# Antibody substitutions against an SCP2 domain protein

The target is an SCP2 sterol-binding domain-containing protein from a Deltaproteobacteria bacterium.

Target sequence: MVTTFQPTTASAAVEGLPQVFDPAAAAGVEAVILFDLSGREPGQWTVVLHDGTCRVMHGRTMEPTVTLVMDSDVWLAIARGEKSGRDAFMNGEYQVNGDLMFMMRFGKIFPVS

Starting antibody Fv, numbered sequentially along each chain: VH: QVQLQESGAEVMKPGASVKISCKATGYTSKIKAIEWMKQRPGGGLEYIGEIIINYNVAYYNEKFKGKATFTADTSSNTAYMQLSSLTSEDSAVYYCARSHGGLQYWGQGTTLTVSS VL: DIELTQSPATLSVTPGDSVSLSCRASQSIGSKLHWYQQKSHEPPRLLIKYASTLLSGIPSRFSGSGSGTDFTLSINSVETEDFGMYFCGQVYSNVRTFGGGTKLEIK

Predicted structure:
């Protein structure tokens, strides 16, 4: 049985990342991800990955290893599986600052539908 | 090997504050997280929160905001938890714990007794 | 908060018996459940992570199963060292919660 991840807001999509987090795919990963969202639901969230765990905090609480700068509607569409995160990045729909190699693993660490 | 050493047992009066320490040794990682748990007599475990020592960033279970305060000394890899305004409900064993390398490590526990 | 209900509260058995311990979550948590053992005057010890993954160094007589809301810890052929308390804990939400425990005791 797979828990269906279908957030209805961009904030819920960030805060729900622990639900879809795959600890096996994140083996050996230590990352601090800043979500820097604009548009309809502006805000910042810090997501910390360490030792097979995933924790979400409101705001910029730590110096990030990677920053995702994107419109909240783009994020919500990616989180709902309605838009490919890879295609959106290649088309310039969001920016990644910092550890680009980590982003190659992002989809496996957080599999959405 | 990772080891977590907690400070010794405490006996306190209601209304006082206490500070419990947890010293981590054995290796270094980029994100040095220590979790805190409370266990009352009868075995129930409660999650208090987490501190990331090297960033000095804490996350609290809402239930313990105002009761517990986390601080850290990065140079000694030591996490601290202060419990304020003590009542008999705070009497418990307090554990620090850390996950690393697919394993989990726990301190030996600090027994806190709050009595008149 | 996600509530975890363990049953039974106490399980009295003879060494060699096989047993199953239940943990029920108040909502679906996928497989994000851990099992812990705690002996008298010791800290808890993680036995099984993510419902079914046995940690290194834990005897193979321990196993875990389940997903969603219903989870089971099984011990095949209980040994004398297995008596003690068993807790489930969820890691689905930011705030961990634990079950009330099952005491495994000698009959």

Nothing here is measured: all structures and effects on binding are computed predictions.

## 1. Heavy p.Ala33Lys/p.Tyr55Asp

For heavy p.Ala33Lys/p.Tyr55Asp, the predicted binding verdict against the starting design is favorable. In CDR-H1, heavy Ala33 rests against target His50. Lysine keeps that contact and is long enough to hydrogen-bond to target Thr53. In CDR-H2, heavy Asp55 lies against target Met62, as the tyrosine does. The added bond may explain the gain, but the substitutions are not tested separately. This mutant becomes the template, the best design so far and the base for further changes.

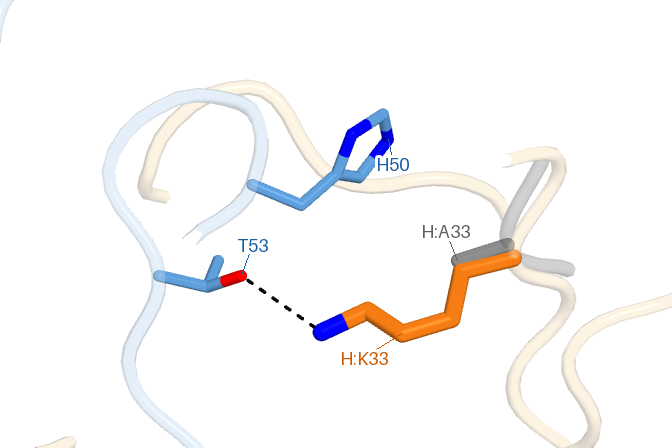
Heavy p.Ala33Lys beside target His50 and Thr53, with the old side chain gray, the new one orange and target residues blue. Each close-up shows one of several predicted models, with close polar atoms joined by dashes; only those that persist from model to model count as bonds in the text.

## 2. Heavy p.Tyr59Lys/p.His100Asn

The heavy p.Tyr59Lys/p.His100Asn mutant's modelled grip is far looser than the template's. Heavy Tyr59 in CDR-H2 lies against target Arg55 and Met57, whereas heavy His100 in CDR-H3 only grazes target Asp51. The mutant cannot be placed reliably, so its contacts are unknown. The tyrosine has more to lose, though this pair alone cannot assign blame.

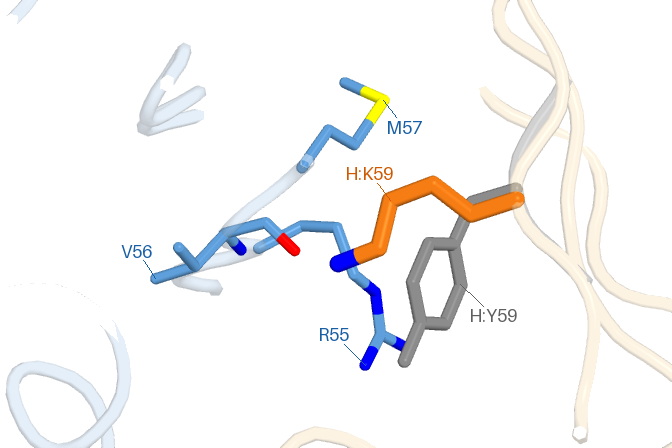
Heavy p.Tyr59Lys, overlaid on the template's pose, with target Arg55, Val56 and Met57.

## 3. Heavy p.Ser29Ala/p.Tyr59Arg

Relative to the template, heavy p.Ser29Ala/p.Tyr59Arg makes the predicted interaction much weaker. Heavy Ser29 in CDR-H1 merely brushes target Glu30 and His50, and again no dependable pose emerges for the mutant. A plausible cause is that heavy Arg59 replaces aromatic packing with a positive charge beside target Arg55.

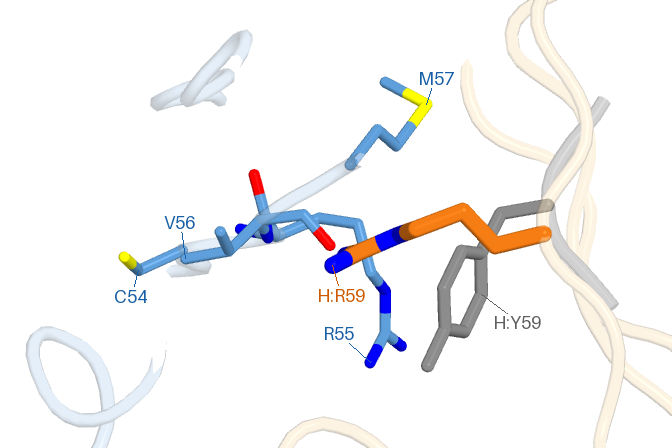
Heavy p.Tyr59Arg, overlaid on the template's pose, with target Cys54, Arg55, Val56 and Met57.

## 4. Heavy p.Tyr59Lys

For heavy p.Tyr59Lys alone, the computed binding verdict is strongly unfavorable. The pose is again uncertain, so this substitution suffices to do the damage without a change at heavy His100. Lost packing against target Arg55 and Met57, repulsion from that arginine, or both would fit the lysine and arginine mutants alike. The template keeps heavy Tyr59.

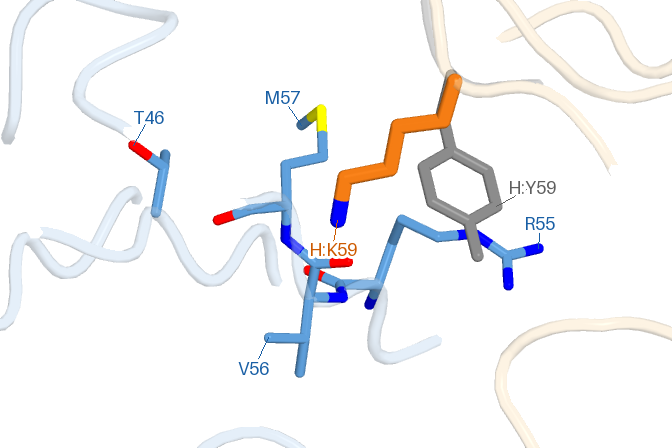
Heavy p.Tyr59Lys, overlaid on the template's pose, with target Thr46, Arg55, Val56 and Met57.

## 5. Heavy p.Asp55Tyr/p.Ser99Arg

The heavy p.Asp55Tyr/p.Ser99Arg mutant's predicted grip is tighter than before. Heavy position 55 returns to tyrosine and still contacts target Met62. In CDR-H3, heavy Ser99 scarcely reaches target Asp51 and Thr53. Arginine packs against both, forms a salt bridge with the aspartate and hydrogen-bonds to its backbone.

The neighbors adjust: heavy Arg98 gives up its own bridge to target Asp51, while the backbone of heavy Gly102 gains a bond to it. Fuller engagement of this aspartate probably helps, although the restored tyrosine may contribute. This mutant becomes the template.

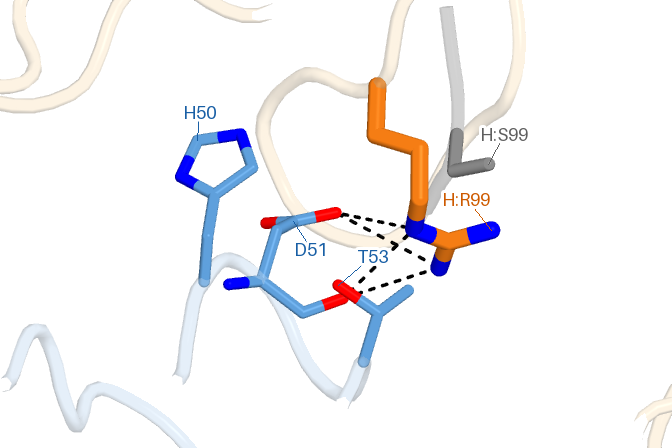
Heavy p.Ser99Arg with target His50, Asp51 and Thr53.

## 6. Light p.Lys32Thr

Compared with the template, light p.Lys32Thr makes the modelled interaction much weaker. Light Lys32 in CDR-L1 hydrogen-bonds to the backbone of target Pro18, Gln19 and Phe21. Threonine, apparently too short to reach those carbonyls, rests against target Pro23 instead. Heavy Val57 and Tyr59 also lose packing, suggesting that the lysine helps seat the whole antibody.

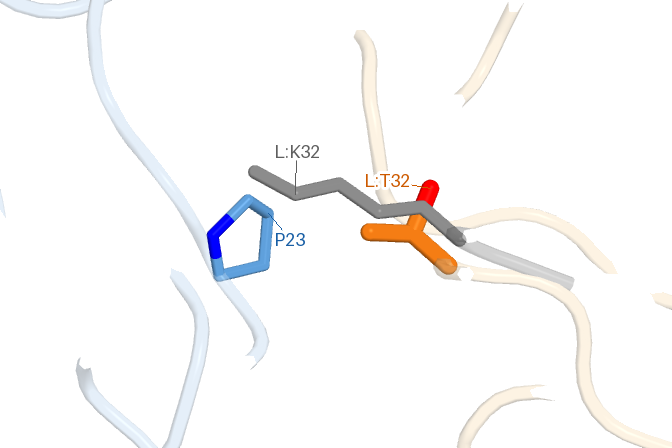
Light p.Lys32Thr near target Pro23, with the template overlaid on the mutant's pose.

## 7. Heavy p.Ile31Ser

Looking at heavy p.Ile31Ser, we find a strongly unfavorable binding prediction. Heavy Ile31 in CDR-H1 nestles against target Glu30, Val48 and His50, and its backbone bonds to the glutamate. Serine retains only a faint touch on the histidine. Heavy Arg99 also loses its salt bridge to target Asp51, though the backbone of heavy His100 gains a bond there. The site seems to need hydrophobic bulk.

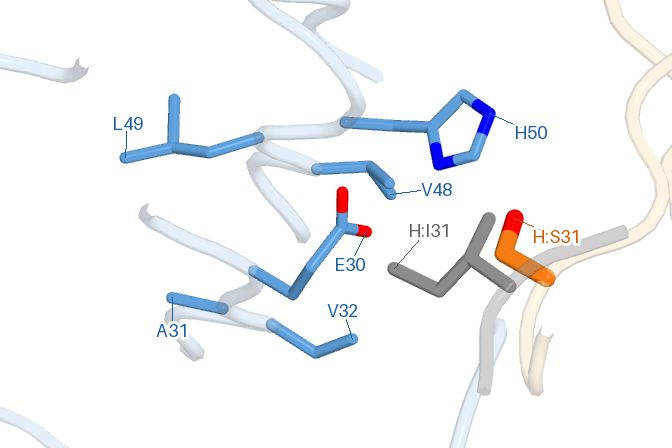
Heavy p.Ile31Ser amid target residues including Glu30, Val48 and His50.

## 8. Heavy p.Tyr55Pro/p.Arg99Ser

The heavy p.Tyr55Pro/p.Arg99Ser mutant's expected grip is looser than the template's. Heavy Pro55 still meets target Met62, but heavy Ser99 gives up the bonds to target Asp51 and most contact with target Thr53. This fits a useful role for the arginine, though proline could also strain CDR-H2. Neither substitution is kept.

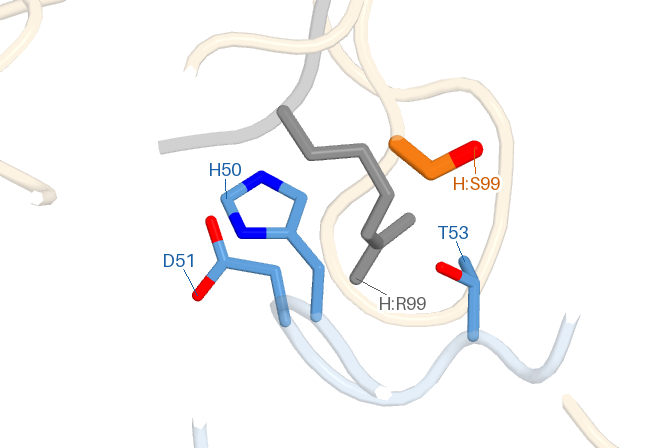
Heavy p.Arg99Ser with target His50, Asp51 and Thr53.

## 9. Light p.Tyr92Gln

Relative to the template, light p.Tyr92Gln makes the computed interaction far weaker. Light Tyr92 in CDR-L3 both packs against and hydrogen-bonds to target Gln19. Glutamine offers only a bond to that residue's backbone. Light Lys32 also loses its bond to target Gln19, and light Asn94 its packing on target Pro18, so the ring probably supports the surrounding contacts too.

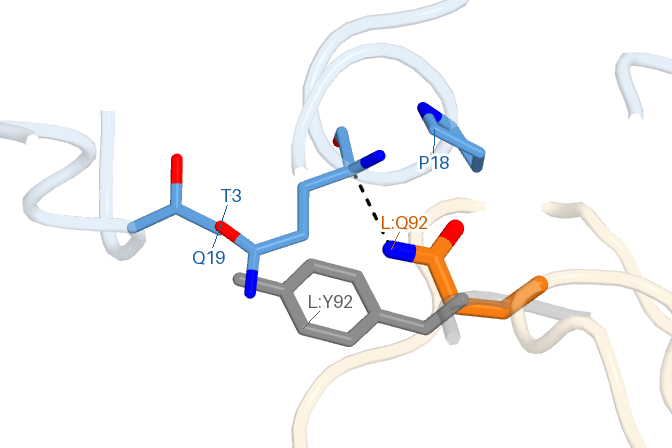
Light p.Tyr92Gln with target Thr3, Pro18 and Gln19.

## 10. Heavy p.Val57Ala

For heavy p.Val57Ala, the predicted binding verdict is favorable. Heavy Val57 in CDR-H2 touches target Met57, Thr61 and Met62, and alanine keeps only the latter two. The contacts do not explain the gain, though a smaller side chain may relieve crowding. This mutant becomes the template.

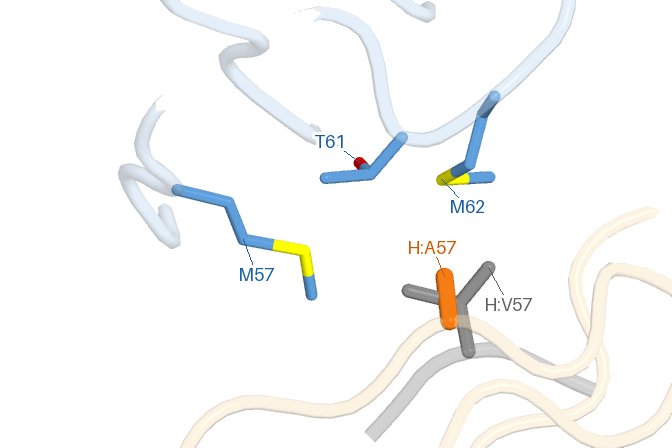
Heavy p.Val57Ala with target Met57, Thr61 and Met62.

## 11. Heavy p.Ser29Pro/light p.Asn94Thr

The heavy p.Ser29Pro/light p.Asn94Thr mutant's modelled grip is much looser than before. Light Asn94 in CDR-L3 packs against target Pro18 and Val56, and hydrogen-bonds to target Arg55 and the Val56 backbone. Threonine keeps only the contact with target Pro18 and a bond from its own backbone to target Arg55. Losing the amide is a likely cost. However, heavy Pro29, which makes no lasting target contact, could also distort CDR-H1.

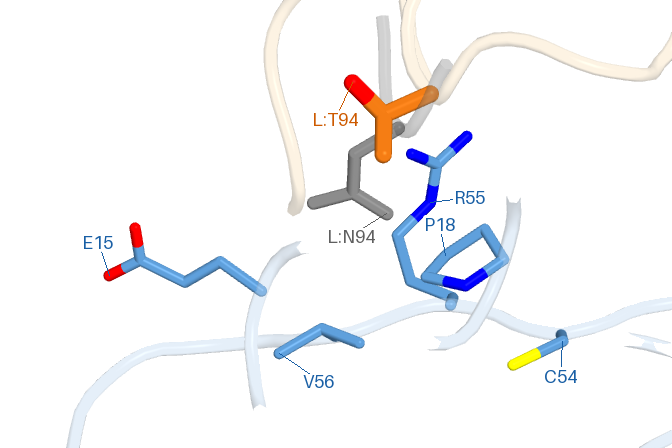
Light p.Asn94Thr amid target residues including Pro18, Arg55 and Val56.

## 12. Heavy p.Glu50Ile/p.Arg99Lys

Against the template, heavy p.Glu50Ile/p.Arg99Lys makes the predicted interaction far weaker. Heavy Glu50 in CDR-H2 forms a salt bridge with target Arg55, as heavy Arg99 does with target Asp51. Isoleucine removes the negative charge, while lysine stays positive but has fewer ways to hydrogen-bond than arginine. With no trustworthy pose and both changed together, their shares of the loss remain unknown.

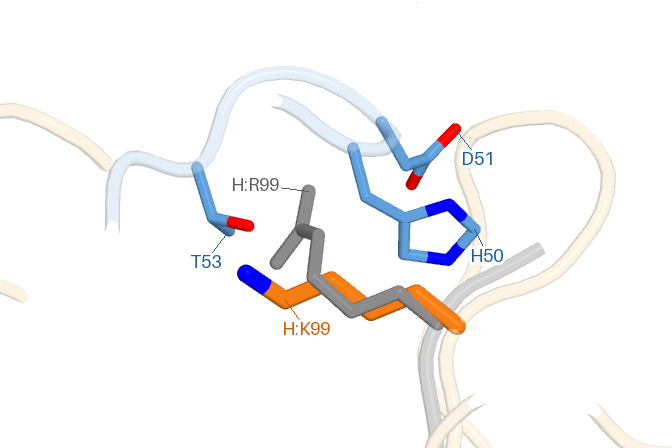
Heavy p.Arg99Lys, overlaid on the template's pose, with target His50, Asp51 and Thr53.

## 13. Heavy p.His100Asp/p.Gly102Tyr

For heavy p.His100Asp/p.Gly102Tyr, the computed binding verdict is unfavorable. In CDR-H3, heavy Tyr102 loses the glycine's backbone bond to target Asp51 and only skims target Ala27. Heavy Asp100, like the histidine, hardly meets target Asp51, but it brings a like charge nearby. Either effect could be responsible.

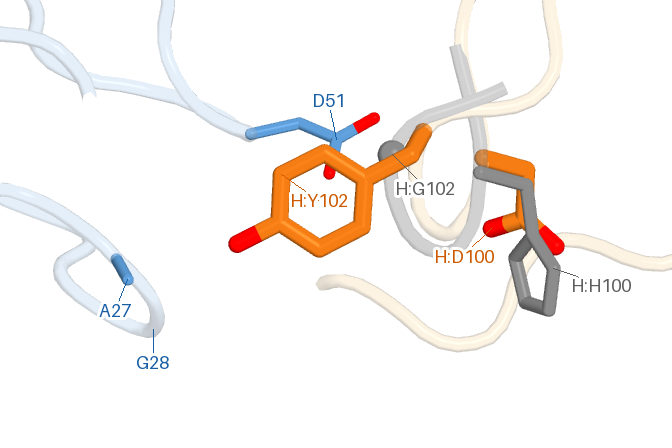
Heavy p.His100Asp/p.Gly102Tyr with target Ala27, Gly28 and Asp51.

## 14. Light p.Tyr50Val

The light p.Tyr50Val mutant's predicted grip is about as tight as before. Light Tyr50 in CDR-L2 leans on target Pro23 and bonds to the backbone of target Gly52, whereas valine just brushes the proline. These contacts appear dispensable, a reminder that a visible hydrogen bond need not add much. The template stays unchanged.

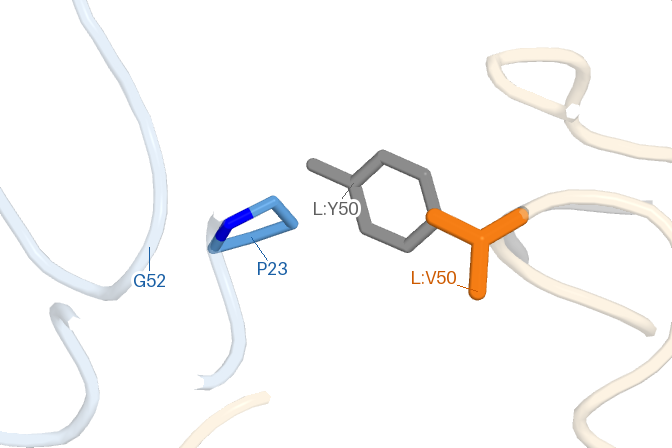
Light p.Tyr50Val with target Pro23 and Gly52.

## 15. Light p.Ser28Gly

Relative to the template, light p.Ser28Gly makes the expected interaction neither appreciably stronger nor weaker. Light Ser28 in CDR-L1 touches target Met1, while glycine holds no persistent contact. Chain ends are often mobile, which may explain why this matters little. The serine stays.

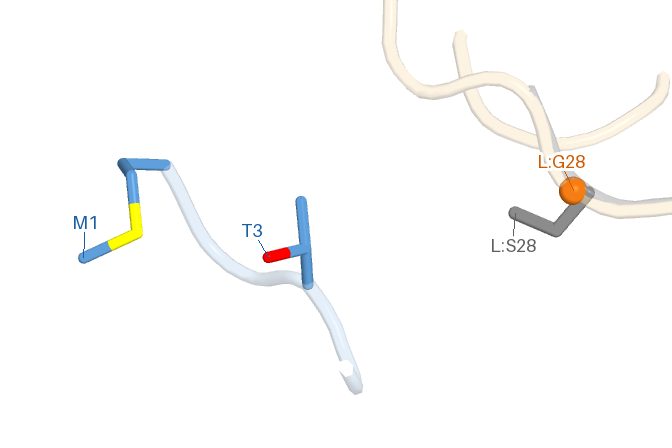
Light p.Ser28Gly with target Met1 and Thr3.

## What the target wants from a binder

The best design is mutant 10, predicted to bind far better than the start, with a confidently modelled interface. It carries heavy p.Ala33Lys/p.Val57Ala/p.Ser99Arg.

Final sequence: VH: QVQLQESGAEVMKPGASVKISCKATGYTSKIKKIEWMKQRPGGGLEYIGEIIINYNAAYYNEKFKGKATFTADTSSNTAYMQLSSLTSEDSAVYYCARRHGGLQYWGQGTTLTVSS VL: DIELTQSPATLSVTPGDSVSLSCRASQSIGSKLHWYQQKSHEPPRLLIKYASTLLSGIPSRFSGSGSGTDFTLSINSVETEDFGMYFCGQVYSNVRTFGGGTKLEIK

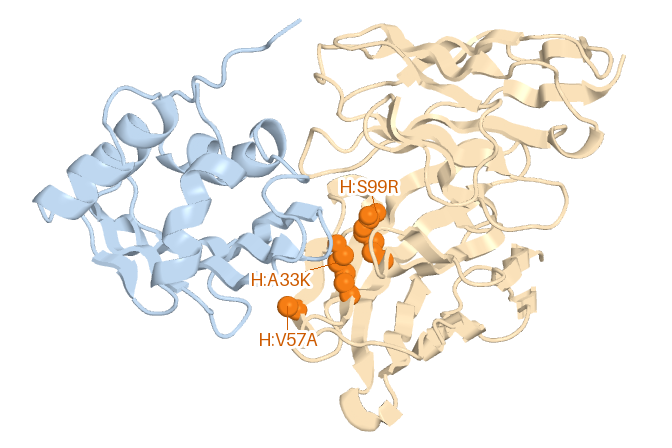
The final complex, with the target pale blue, the antibody pale orange and the side chains changed from the start as orange spheres.

Around target His50, Asp51 and Thr53, the predictions favor hydrophobic bulk at heavy 31. On evidence from paired substitutions, they also favor lysine at heavy 33, arginine at heavy 99 and glycine at heavy 102. Around target Arg55 they favor aromatic heavy Tyr59 and, less certainly, acidic heavy Glu50 and the amide of light Asn94. Small alanine suits heavy 57. Near target Gln19, they favor the long hydrogen-bond donor light Lys32 and the ring of light Tyr92.

Light positions 28 and 50 tolerate the smaller residues tried. The predictions argue against a positive charge at heavy 59, and against trading heavy Ile31, light Lys32 or light Tyr92 for smaller polar side chains.